Scientist: What surface does this nanobody cover on its target, a DUF718 domain-containing protein from Alphaproteobacteria?

The target sequence is: MAGFISTVRFLVKEECVDEFIRMHNSPDGINQKGIGIKQYMTQTGDRTFTWIGLFESEDQIAGLRPHLVGELDKIRDLLDEISSEVGLTDPASGPVIWTS

The starting nanobody is: QVQLVESGGGSVQAGGSLRLSCAASGSTFGIEVVGWYRQAPGKQRELVAAISSGGSTNYADFVKGRFTISRDNAKNTVYLQMNSLKPEDTAVYYCKAWKKLAPGSDHFYEYWGQGTQVTVSS

Co-folded model of the target and the binder:
């Protein structure tokens, strides 16, 4: 059961949306290594996507951070800045306070 | 403000070894990950290895087994031991640090060093 959830919002360059999707569905792409968590990439608009990772604890995400930064590197060139204040990625995370 | 200074680069024959150092100074509290990247001529900068403050590591597939990342928290220094070097390892090697904006923040400042040249001759 997840005790901590992390999300990251992305704005993908208009011309790169198909490649972004392809990379998540390709064996030579992104997030193809098993790291022991359930992950989702969902499309929330024409060029907007949200990554969702389900972790047991904040300590687990801290231990996986070296892997997570390496996977982000693979897609940086496909991203637009969300805004000058936010930059390329808009992360949010926190403890799970309720589950069904 | 964090300053990262790489050292230990140089020229070596294939099969040789080098040890790179990345010394962090300034406001180093909150650095959670330090990574080594490299950029060969005509190529994009790529991750080589990264280490968290707790000691967990990630290695690129192409260097695992030949290189070892480690840290000395007392010196605020991260090392890359490079063994069995190949001409393909020739590149400028950069240190990168991710520092939390504040305790509990999901956002990071990213800092880069100036780079150190590694040249491996056949």

Colleague: Mainly a helical stretch around target Arg65 and Pro66, and a strand from Pro91 to Ser93. Numbering runs sequentially along each chain, without an antibody scheme. All structures and binding effects here are computed predictions, not experimental findings.

Scientist: Taking the starting nanobody as the parent sequence, does Asn58→His reduce binding?

Colleague: Yes, predicted binding falls sharply. In CDR2, Asn58 rests against target Pro66 and His67 and hydrogen-bonds to the Pro66 backbone. Histidine keeps the packing but loses that bond, which probably explains the drop.

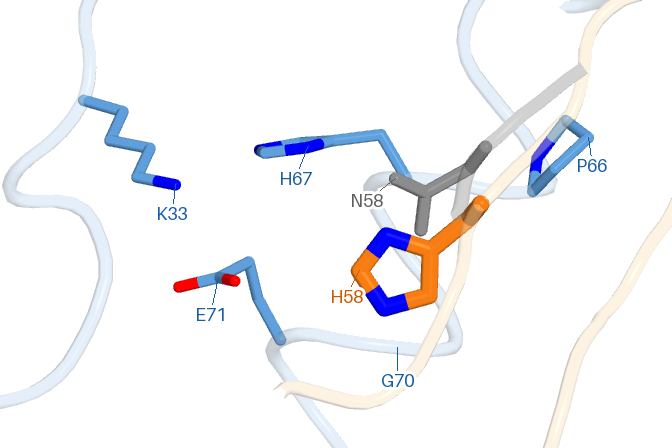
Asn58→His, with the old side chain gray, the new one orange, and target Lys33, Pro66, His67, Gly70 and Glu71 blue. These views use one predicted model apiece and draw its polar contacts as dashes; some don't hold up in repeat predictions, and the text doesn't count them.

Scientist: What's the verdict on Ser52→Val?

Colleague: Unfavorable: much weaker predicted binding. This CDR2 serine lies against target Pro66, and with valine the binder cannot be placed reliably. The site may lack room for a larger side chain.

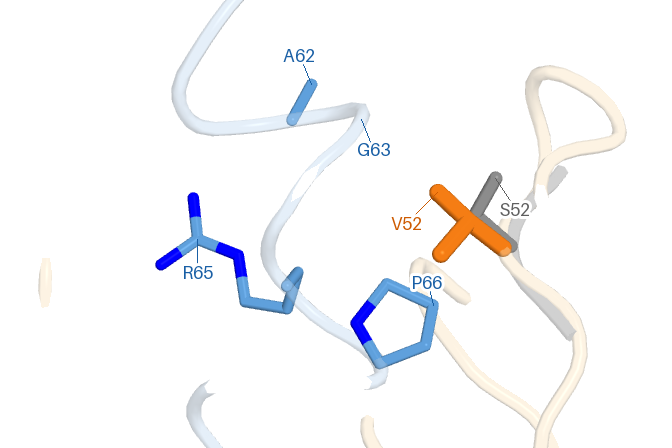
Ser52→Val laid onto the parent pose, with target Ala62, Gly63, Arg65 and Pro66.

Scientist: Would Val33→Met be expected to raise or lower binding?

Colleague: Lower it, most likely. In CDR1, Val33 touches target Arg65 and Pro66. Methionine also reaches target Val69, but binder Glu110 loses its salt bridge to target Arg76, perhaps outweighing the extra packing.

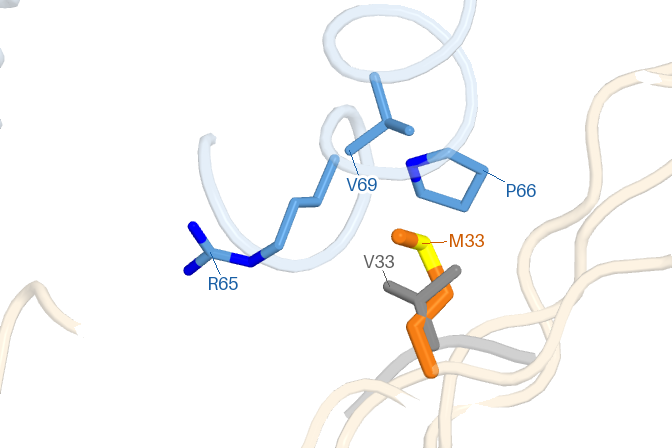
Val33→Met with target Arg65, Pro66 and Val69.

Scientist: Does Tyr59→Gly improve affinity?

Colleague: No, predicted affinity drops. This CDR2 tyrosine only grazes target Lys33, and glycine makes no lasting contact. That explains little, though glycine might loosen the binder's own structure.

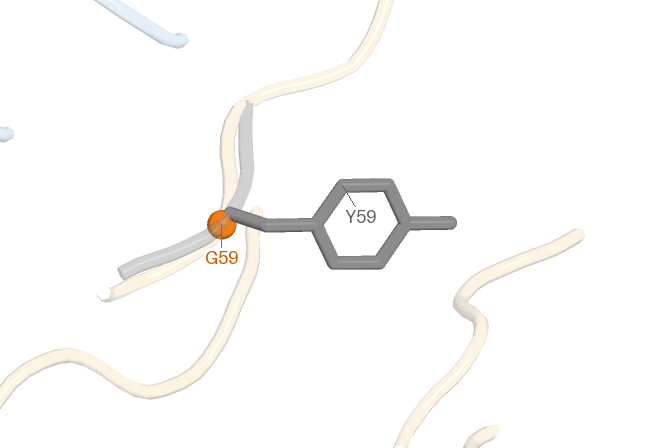
Tyr59→Gly, with no target residue close enough to draw.

Scientist: Is Phe108→Thr a favorable mutation?

Colleague: No, it is predicted to be strongly unfavorable. In CDR3, Phe108 lies against target Arg65, and aromatic rings suit arginine's flat, charged end. Threonine loses that contact and the binder shifts. Its Val33 trades target Arg65 for Ala62 and its Tyr37 leaves target Asp73, while new packing by binder Glu32 and Leu47 apparently cannot compensate.

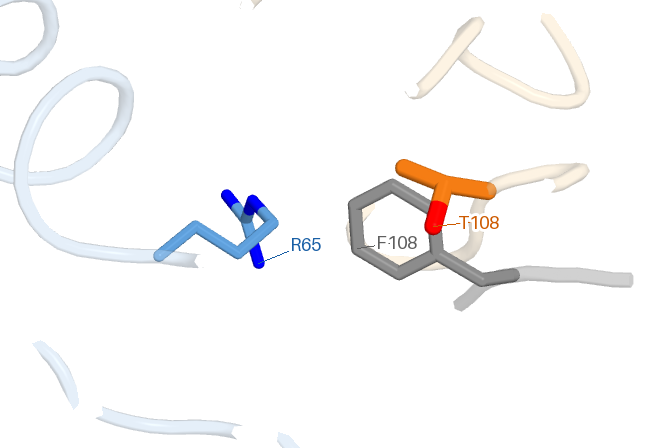
Phe108→Thr with target Arg65.

Scientist: Does Glu110→Tyr reduce binding?

Colleague: Yes, modelled binding weakens. Neutral tyrosine cannot replace this CDR3 glutamate's salt bridge to target Arg76 and finds no stable partner. The binder also sits differently, so the bridge may be only part of the cause.

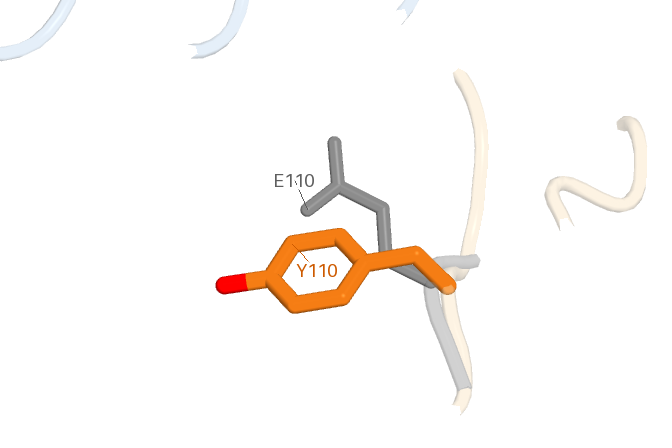
Glu110→Tyr, with the old binder laid onto the new pose.

Scientist: How does the Phe108→Asn design fare?

Colleague: Unfavorably, with weaker predicted binding. Asparagine merely brushes target Arg65, where the ring made firm contact. The binder shifts again, gaining packing on target Ala62 and Pro66 while its Val33 leaves Arg65 and its Tyr37 leaves Asp73. The ring may help hold the parent's orientation.

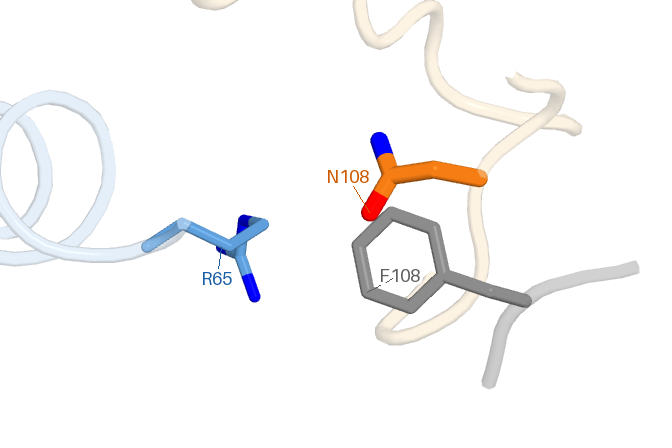
Phe108→Asn with target Arg65.

Scientist: Relative to the parent sequence, should Leu101→Arg raise or lower binding?

Colleague: Raise it, the predictions say, so this design becomes the parent sequence. Neither residue at this CDR3 position keeps contact with the target, so contacts don't explain the gain. Arginine may simply suit a solvent-facing spot better.

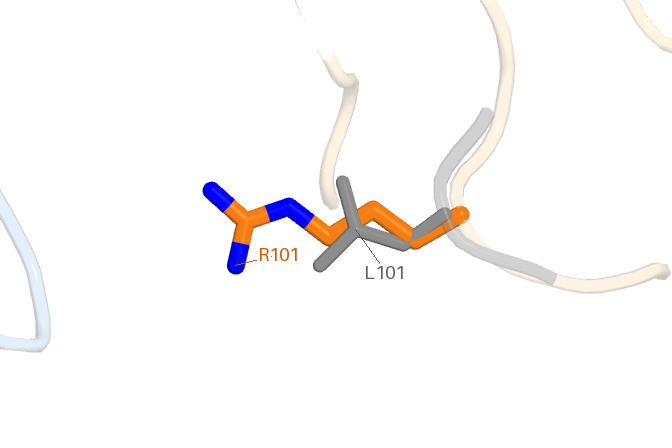
Leu101→Arg, with no target residue close enough to draw.

Scientist: With Arg101 in place, does Ser52→Tyr improve affinity?

Colleague: No, computed affinity drops steeply. Serine fits against target Pro66, whereas tyrosine leaves no trustworthy binding arrangement. As with valine, crowding is plausible.

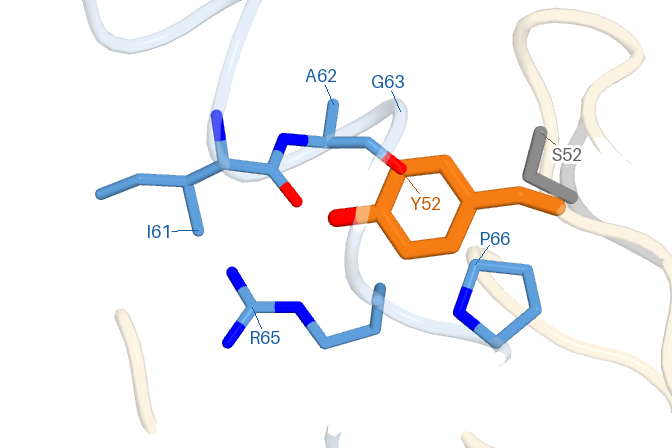
Ser52→Tyr laid onto the parent pose, with target Ile61, Ala62, Gly63, Arg65 and Pro66.

Scientist: Is Phe108→Tyr favorable for binding?

Colleague: No, it is predicted to be unfavorable, so phenylalanine stays. Tyrosine hydrogen-bonds to target Arg65 instead of lying against it, apparently a poor exchange.

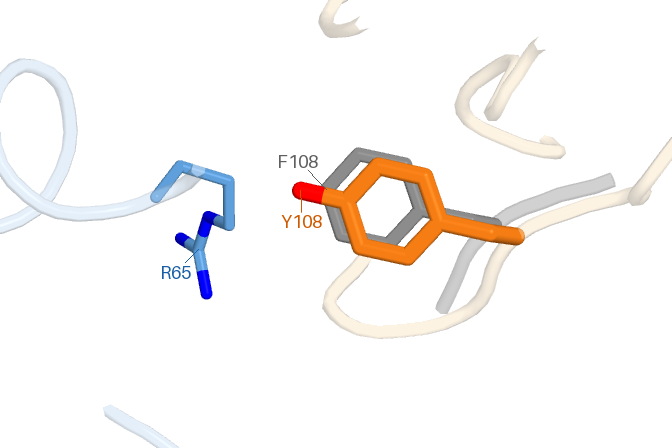
Phe108→Tyr with target Arg65.

Scientist: Does Ala50→Ser reduce binding?

Colleague: No, it increases predicted binding, and it joins Arg101 in the parent sequence. Serine keeps this CDR2 alanine's packing against target Pro66 and adds a hydrogen bond to the target Gly63 backbone, a plausible source of the gain.

The binder also shifts. Its Glu32 and Val33 now touch target Ala62, although Glu32 nears the like-charged target Glu58. Binder Val33 leaves target Arg65, and binder Tyr37 leaves target Asp73. The Thr108 and Asn108 designs share those two losses, so the losses alone don't decide an outcome. In the new pose, binder Ser52, Gly54 and Ser56 hydrogen-bond to target Asp59, and binder Asn58 rests on target Leu64.

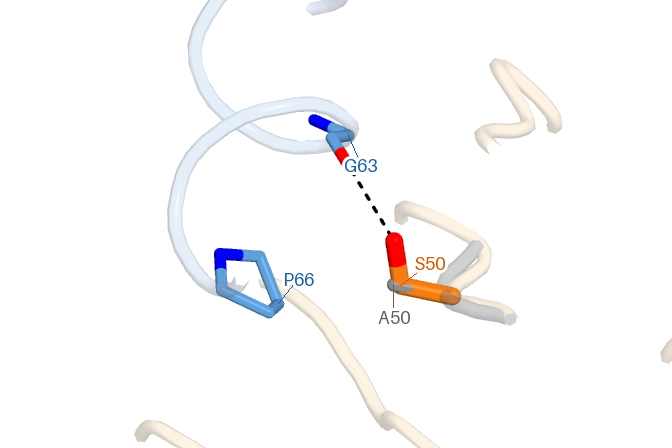
Ala50→Ser with target Gly63 and Pro66, the old binder laid onto the new pose.

Scientist: What's the verdict on Tyr59→Phe?

Colleague: No real change in predicted binding, and the parent sequence keeps tyrosine. The faint contact with target Lys33 disappears, as it does with glycine, which suggests that the ring matters more than that contact or the hydroxyl.

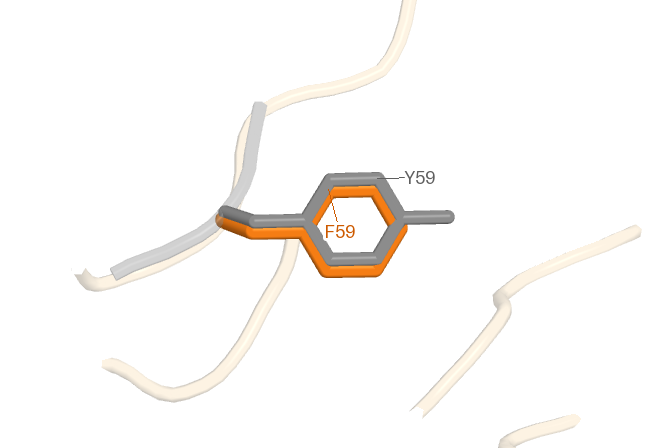
Tyr59→Phe, with no target residue close enough to draw.

Scientist: Would Val33→Glu be expected to raise or lower binding?

Colleague: Lower it, and the modelled loss is large. Valine now rests on target Ala62 and Pro66, and glutamate yields no dependable placement. A longer side chain may fit poorly here, and burying a charge against those nonpolar residues probably adds to the cost.

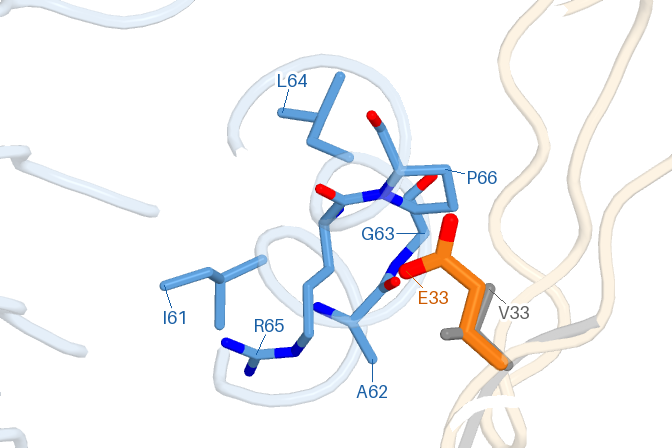
Val33→Glu laid onto the parent pose, with target Ile61 through Pro66.

Scientist: Does Asp106→Gln improve affinity?

Colleague: No, predicted affinity drops. In CDR3, Asp106 touches target Pro91 and Ala92 and hydrogen-bonds to both the backbone and side chain of Ser93. Glutamine, perhaps too long, loses Ala92 and the backbone bond. Binder Asp61 also loses its salt bridge to target Lys33.

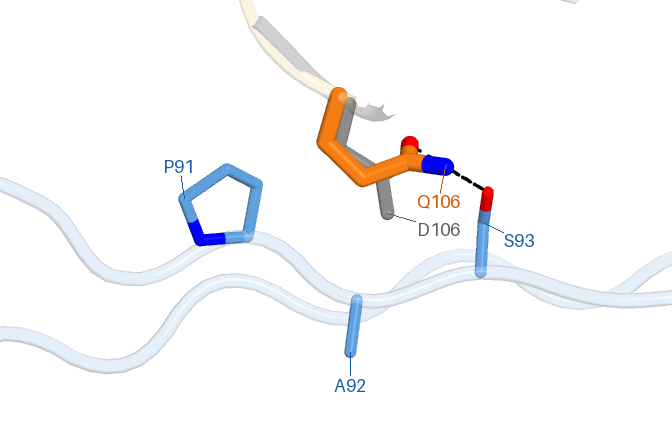
Asp106→Gln with target Pro91, Ala92 and Ser93.

Scientist: Is Ser53→Thr a favorable mutation?

Colleague: It is predicted to be about neutral, and serine stays. Either residue at this CDR2 position only skims target Asp59, so the added methyl seems to matter little.

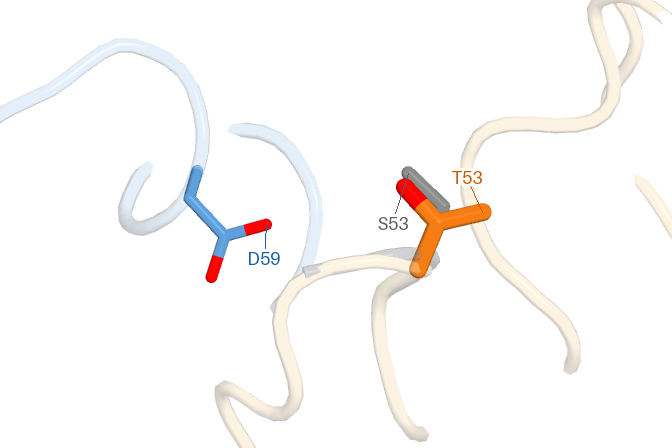
Ser53→Thr with target Asp59.

Scientist: Does Phe108→His reduce binding?

Colleague: Yes, computed binding weakens. Histidine still lies against target Arg65 and adds a hydrogen bond to it. The contacts don't explain the loss, though a more polar side chain may suit this spot less well.

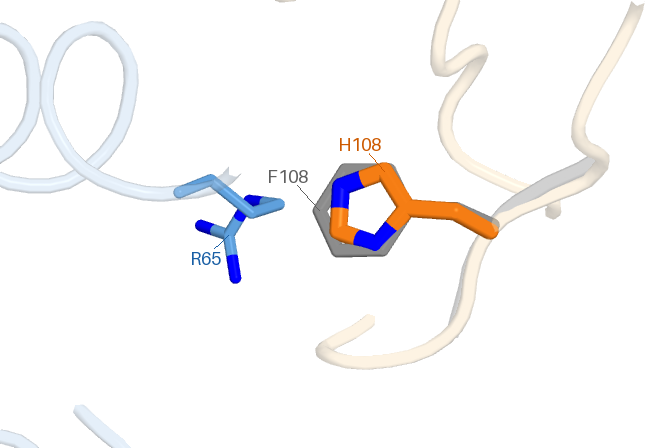
Phe108→His with target Arg65.

Scientist: Which design is best overall?

Colleague: The one carrying Leu101→Arg and Ala50→Ser. It is predicted to bind far better than the start, with a confidently modelled interface.

Its sequence is: QVQLVESGGGSVQAGGSLRLSCAASGSTFGIEVVGWYRQAPGKQRELVASISSGGSTNYADFVKGRFTISRDNAKNTVYLQMNSLKPEDTAVYYCKAWKKRAPGSDHFYEYWGQGTQVTVSS

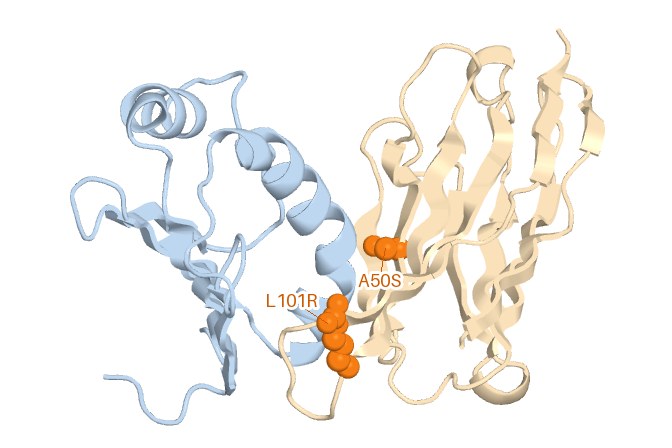
The final complex, target pale blue and binder pale orange, with binder Ser50 and Arg101 as orange spheres.

Scientist: What does this target want from a binder?

Colleague: The predictions favor compact side chains against the target helix: valine at binder position 33, serine at 50 to reach the target Gly63 backbone, and serine at 52. They favor binder Phe108 against target Arg65 and binder Asp106 against the target's Pro91 to Ser93 strand. Elsewhere in the binder they prefer Asn58, Glu110, an aromatic ring at 59 and Arg101, though the first two are compared only before Ala50→Ser shifts the pose. They disfavor bulk at 52, length or negative charge at 33, a longer amide at 106, and polar replacements at 108, even ones that add a hydrogen bond.